# Nanobody variants against nucleoid protein MC1

The surface of nucleoid protein MC1 that this nanobody covers takes in a helix rich in arginine and lysine, parts of nearby strands, and a loop carrying tryptophan, methionine and prolines.

Target sequence: MVREDGKRNFALRDSDGSESSVFSGSTPRQAALKAARRIDDVGESEAAATRYEIQLREKGTDKLHIYEAWAWQSDSPDDKPDWMPGEITEANVAKQGIEHLDEP

Starting nanobody: EVQLVESGGGLVQPGGSLRLSCAASGFNDDDDSIIGWVRRAPGKGEELVAYIEDESGRTWYADSVKGRFTISADISKNTAYLQMNSLRVEDTAVYYCARLTRPEGSGEFSLYWGQGTLVTVSS

Co-folded model of the target and the binder:
Amino acid sequence: MVREDGKRNFALRDSDGSESSVFSGSTPRQAALKAARRIDDVGESEAAATRYEIQLREKGTDKLHIYEAWAWQSDSPDDKPDWMPGEITEANVAKQGIEHLDEP
Amino acid sequence: EVQLVESGGGLVQPGGSLRLSCAASGFNDDDDSIIGWVRRAPGKGEELVAYIEDESGRTWYADSVKGRFTISADISKNTAYLQMNSLRVEDTAVYYCARLTRPEGSGEFSLYWGQGTLVTVSS
């Protein structure tokens, strides 16, 4: 289902098949990055970050986008404004594939 | 195009409460964002009061406001809030909403400011 701004909506799907959060994105990857930024278990570095599987169902379709997702704390740029935090949360994802759900 | 509009300031007695709002429009919601409140008291420089990372919900508070102020965000309304409880005379200042955004993959943040809302804590 495409929004008026050309973006799509993706529902975060849990292991029990329930769906909770909806993320918008111009691509499935953009939605996956939003979901990754919500990870509570934030690593001290990208290498130390725990990787989680996330499943995003493209709303209006039977497509399930599968990503590996992880988040970590990174130093802010050296030339940051004074009020900007010294560390920021970074996230990354790696596409694992697409599955098609059986219809109800 | 891009706009931040603060509201909720006013005159309040010590010990009182106020809730500041910062409504955002024109921002691309694909961008990573950090939303903060900065205050400027007469004769003093800028002080970062609190910030919230838009998607993660992670927060930070200055020691001077910890336990009294709470920052939050309502993503569906593109609005951030600063709940200010147990206000003191020294909290008197103009409060500015600030927003740092960057597109995914960009190394540079863009900084946007609101116009400010005055909070006066006085008997």

All structures and binding effects here come from computation, and none has been measured at the bench. Numbering runs sequentially along each chain, without an antibody scheme. Each round compares one replacement in the binder with the parent, the best design so far.

## Round 1: N28R

The starting design has no reliable pose, so we cannot say what N28 in CDR1 touches. With arginine there, the nanobody is predicted to bind more weakly. The pose stays unresolved, though extra positive charge may be unwelcome near so basic a surface.

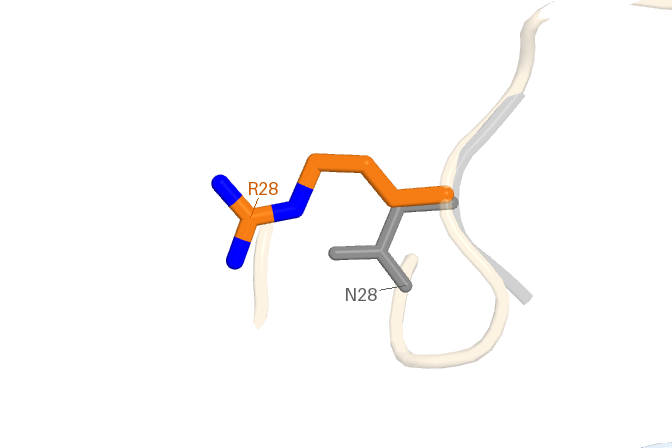
N28R, with the old binder overlaid on the new pose, the old side chain gray and the new one orange; target residues, blue in other close-ups, are too distant to draw. Here and below, any dashes link polar atoms that lie close in one sampled model; a bond that most other predictions lack is treated as absent in the text.

## Round 2: E104S

Serine removes the charge of E104 in CDR3, whose partners are likewise unknown. Predicted binding is about the same, and there is still no dependable pose to interpret.

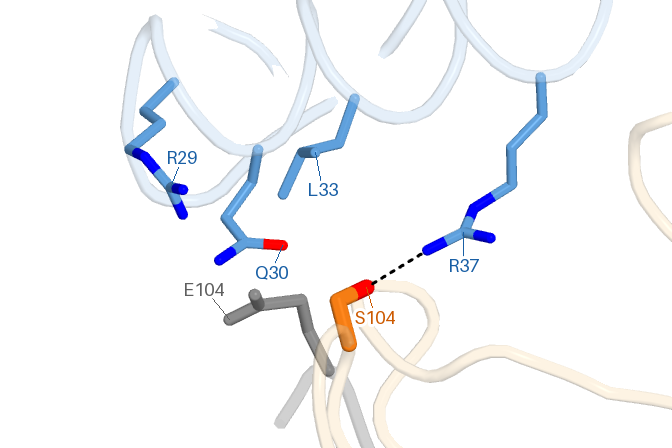
E104S beside target R29, Q30, L33 and R37.

## Round 3: E104D

Aspartate keeps that charge on a side chain one carbon shorter. No real change in binding is expected, and the binder's placement remains uncertain.

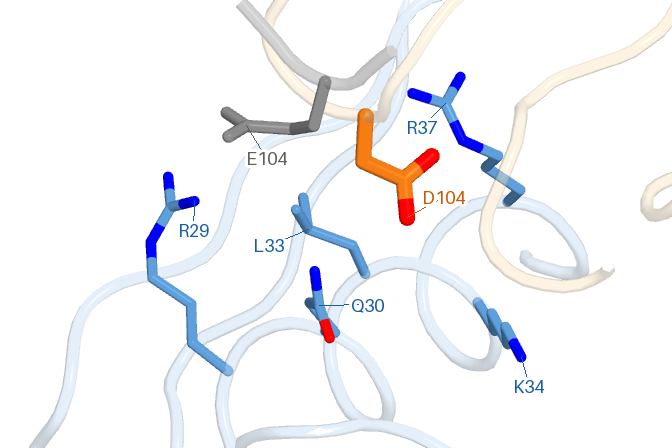
E104D with target R29, Q30, L33, K34 and R37.

## Round 4: F109L

F109 in CDR3, also without assignable contacts, gives up its ring for leucine. This is predicted to impair binding. Lost hydrophobic surface could be the reason, but neither pose is trustworthy enough to check.

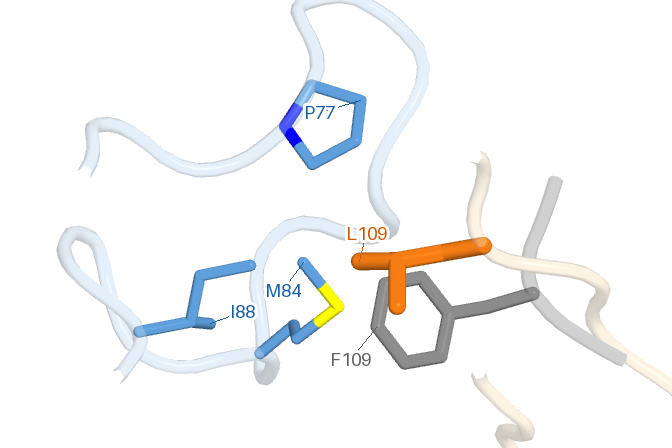
F109L near target P77, M84 and I88.

## Round 5: I34Y

Still in the unplaced starting design, I34 in CDR1 becomes tyrosine. The variant is expected to be a stronger binder and becomes the parent. A credible pose appears, with Y34 against target M84 and I88, suggesting that the longer side chain helps seat the binder on this hydrophobic patch.

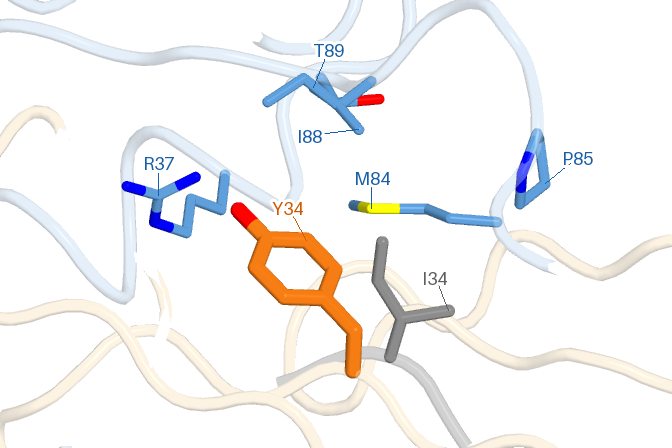
I34Y with target R37, M84, P85, I88 and T89.

## Round 6: E104D

In this parent, binder E104 forms a salt bridge with target R29, hydrogen-bonds to target Q30 and rests on target L33. Shortening it to aspartate is predicted to diminish binding, and the pose becomes uncertain again. Glutamate's reach probably matters once the binder is seated, which would explain why the starting design tolerates shorter residues.

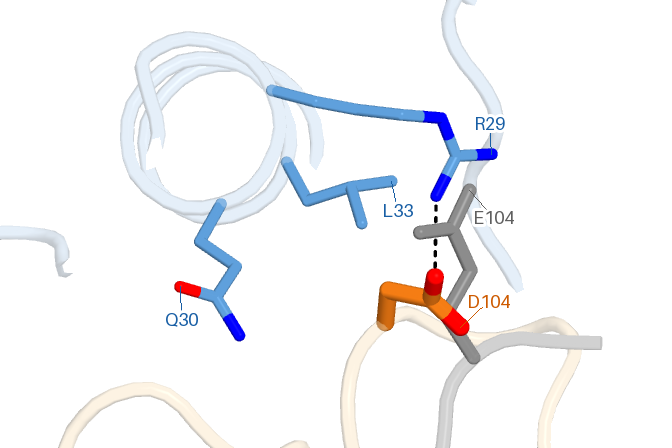
E104D beside target R29, Q30 and L33.

## Round 7: L100A

L100 in CDR3 lies against target P81, W83 and M84. Cut back to alanine, it gives a design predicted to bind far more tightly, which becomes the parent.

A100 touches only target W83, and a few packing contacts elsewhere go. In exchange, binder D30 gains a salt bridge to target K34, binder Y34 a hydrogen bond to the backbone of target T89, and binder L48 contact with target M84. The leucine may have been propping the two surfaces apart.

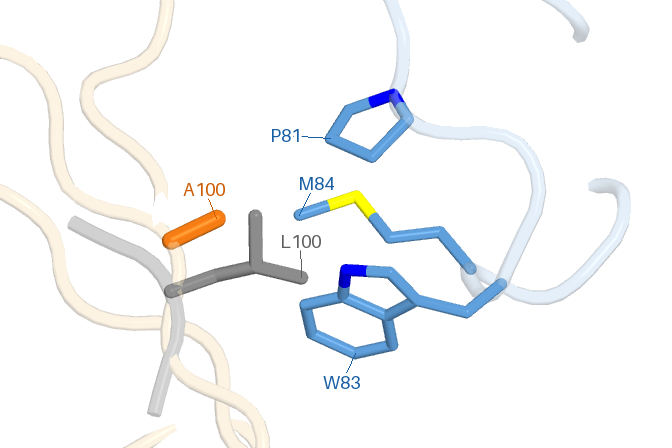
L100A against target P81, W83 and M84.

## Round 8: Y34Q

Glutamine replaces binder Y34, which contacts target M84 and I88 and bonds to the target T89 backbone. The result is expected to be a weaker binder. Q34 keeps only the contact with target M84; although it can donate a hydrogen bond, it seems too short to reach that backbone.

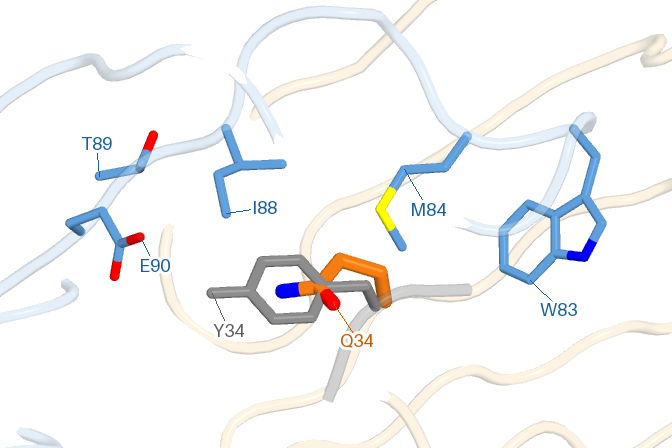
Y34Q with target W83, M84, I88, T89 and E90.

## Round 9: D54E

D54 in CDR2 has no lasting contact with the target. Lengthening it to glutamate leaves predicted binding essentially unchanged, so the parent stays. E54 finds no steady partner either, and new packing between binder R102 and target E90 brings no evident benefit.

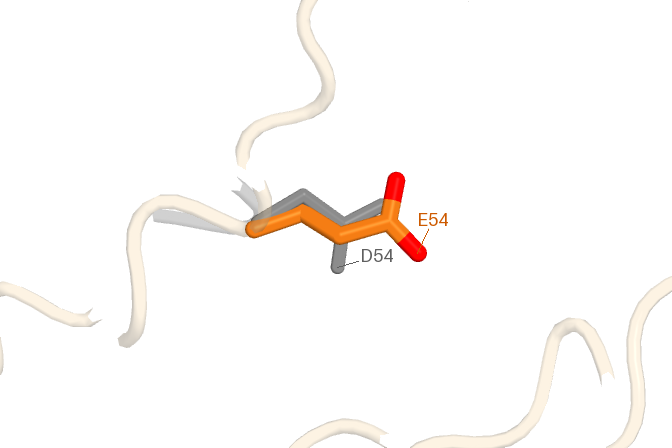
D54E, with no target residue near enough to draw.

## Round 10: L111I

L111 in CDR3, which touches target P81, becomes its isomer isoleucine. The variant is expected to bind about as well as the parent and is not kept. I111 meets the same proline, so this contact appears indifferent to where the side chain branches.

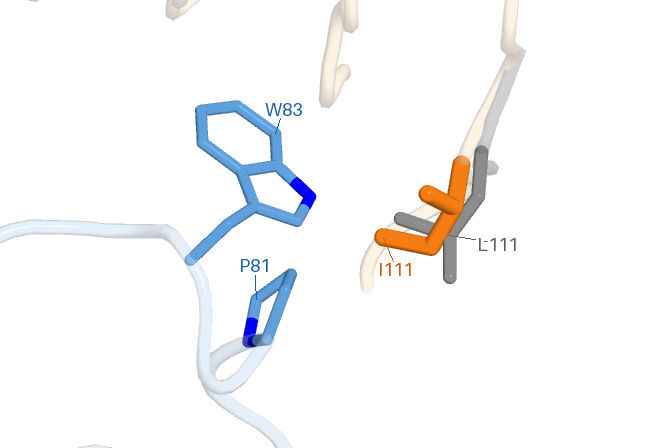
L111I beside target P81 and W83.

## Round 11: Y34I

Isoleucine returns in place of binder Y34, removing the ring on target M84 and I88 and the hydroxyl near target T89. The nanobody is predicted to bind more weakly. I34 packs broadly, on target W83, M84, P85 and I88, but its side chain cannot hydrogen-bond. Extra hydrophobic contact apparently does not make up for the lost link to the target backbone.

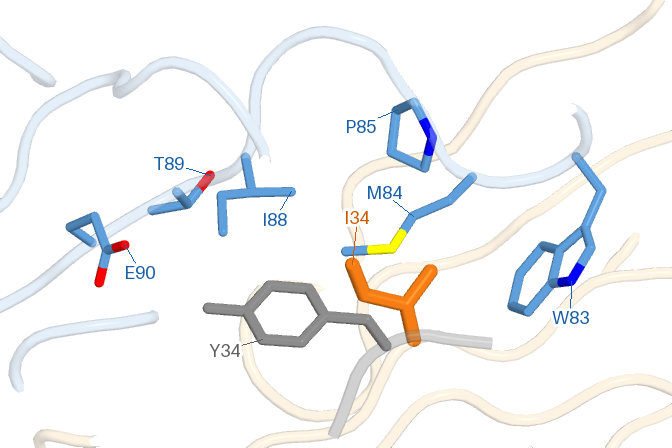
Y34I among target W83, M84, P85, I88, T89 and E90.

## Round 12: R102N

R102 in CDR3 forms a salt bridge with target E90. Neutral asparagine makes little difference to predicted binding, and the parent is retained. N102 instead makes a backbone hydrogen bond with target R37, while binder N28 and D30 lose some contacts. Either the salt bridge contributes little or the new bond offsets the losses.

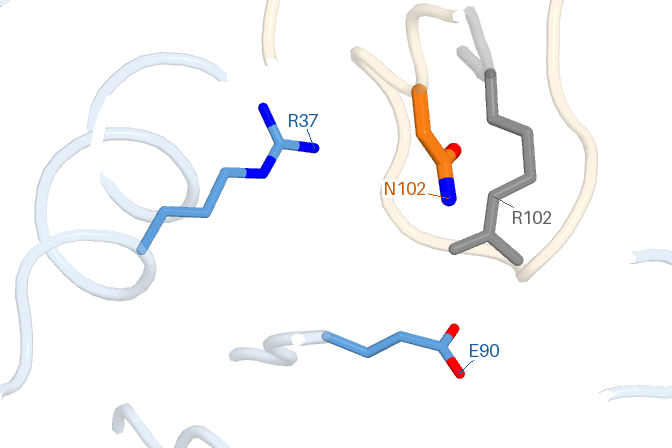
R102N with target R37 and E90.

## Round 13: F109E

Binder F109 lies along target D79, K80, P81 and M84. Glutamate here is predicted to impair binding severely, and no reliable pose survives. The replacement probably puts a charge into a largely nonpolar contact, close to the acidic target D79. Together with round 4, this suggests a need for a large aromatic side chain.

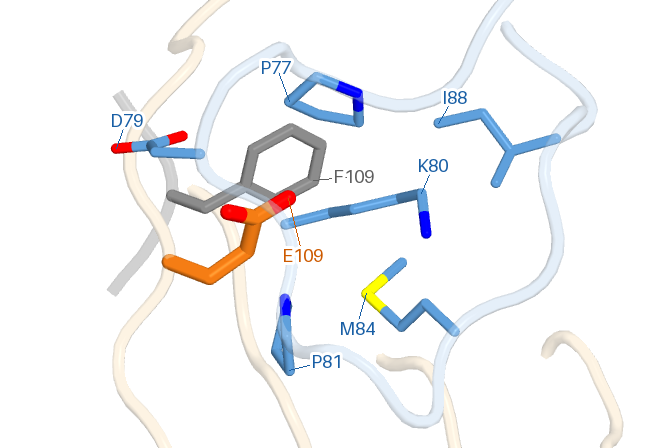
F109E with target P77, D79, K80, P81, M84 and I88.

## Round 14: Y51L

Leucine replaces Y51 in CDR2, which sits against target W83 and P85. This design is expected to be a much weaker binder. L51 keeps both partners and adds target M84, while binder R58 trades a hydrogen bond to the target D40 backbone for contact with target T89. These changes do not explain so large a loss, though a flat ring may fit the loop better.

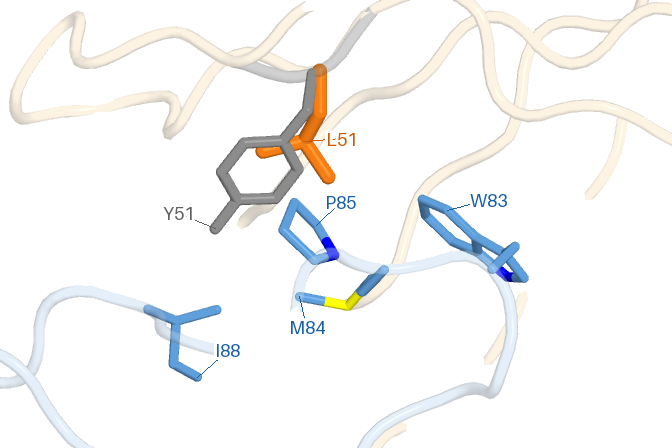
Y51L against target W83, M84, P85 and I88.

## Round 15: R99P

R99 in CDR3 only grazes target W83. Changing it to proline is predicted to diminish binding sharply. P99 is just as peripheral, but contacts shift elsewhere: binder Y34 loses its bond to target T89, binder D32 leaves target R37, and binder D29 takes over from D30 in pairing with target K34. Proline restricts the backbone and lacks an amide hydrogen, so it may distort the base of CDR3 and disturb neighboring CDR1.

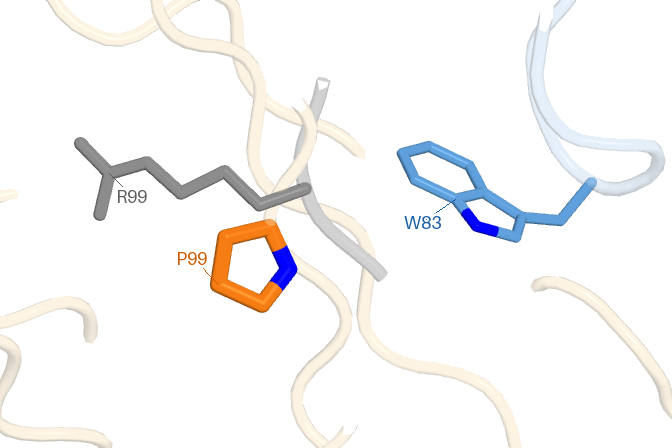
R99P beside target W83.

## Round 16: E53N

E53 in CDR2 rests on target T89 and hydrogen-bonds to both its backbone and its side chain. The asparagine variant is predicted to bind more weakly. N53 holds no steady contact, and binder E55 comes away from target R37. The shorter, neutral side chain likely cannot span the gap to the strand.

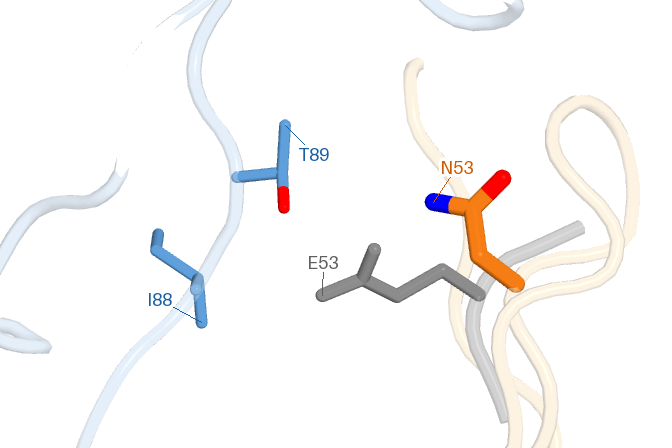
E53N near target I88 and T89.

## Round 17: Y34R

Arginine takes the place of binder Y34, with its packing on target M84 and I88 and its bond to the target T89 backbone. The replacement is predicted to boost binding and is kept.

R34 gives up target I88 but retains the other two interactions. Binder Y51 now reaches target M84, and binder R58 shifts from target D40 and V42 to target R37 and T89. Arginine and tyrosine both offer a nonpolar stretch ending in a far-reaching donor, which may explain their advantage over glutamine and isoleucine. The contacts do not settle why arginine comes out ahead.

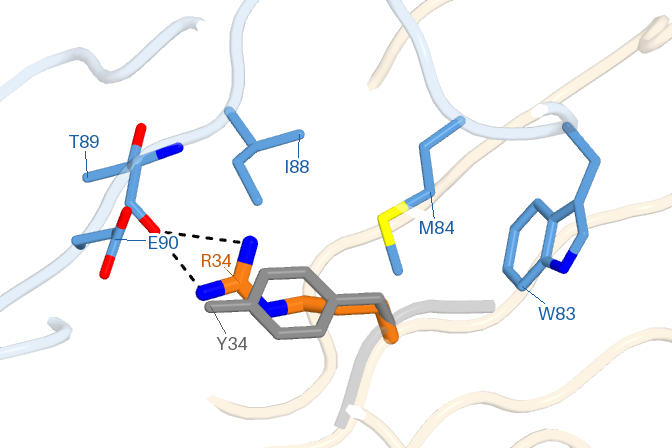
Y34R with target W83, M84, I88, T89 and E90.

## What MC1 wants from a binder

The best design of the series is I34R/L100A. It is predicted to bind far more tightly than the start, with moderate confidence in the modelled interface.

Final sequence: EVQLVESGGGLVQPGGSLRLSCAASGFNDDDDSRIGWVRRAPGKGEELVAYIEDESGRTWYADSVKGRFTISADISKNTAYLQMNSLRVEDTAVYYCARATRPEGSGEFSLYWGQGTLVTVSS

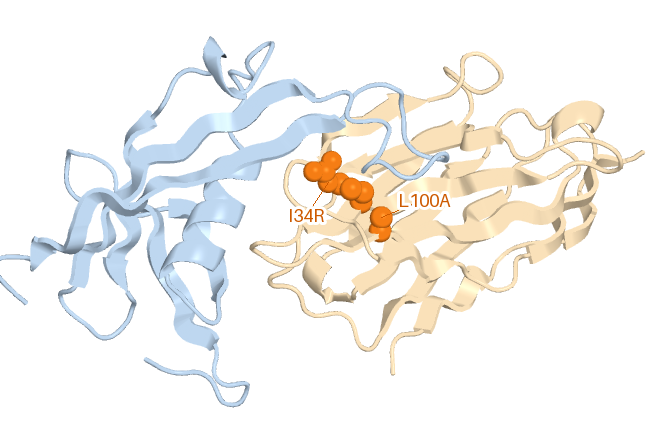
The whole I34R/L100A complex, with the target pale blue, the binder pale orange and the side chains that differ from the start as orange spheres.

The predictions favor a close hydrophobic fit around target P81, W83, M84 and P85, with aromatic rings at binder positions 51 and 109, a small residue at 100, and leucine or isoleucine at 111. Binder V38, L48, W60, A98 and W113 complete this surface, although none is varied here.

At target T89, they favor long side chains that can hydrogen-bond to the backbone: arginine, or failing that tyrosine, at binder position 34, and glutamate at 53. On the basic face they favor acids, with binder E104 reaching target R29. The model also pairs binder D29 with target K7, binder D30 with target K7 and K34, and binder E55 with target R38, though no round tests these directly.

Binder positions 54 and 102 tolerate the replacements tried. The changes to avoid in the binder, by these predictions, are leucine's bulk at 100, proline at 99, arginine at 28, shorter side chains at 34, 53 or 104, and loss of the ring at 51 or 109, especially with an acid at 109.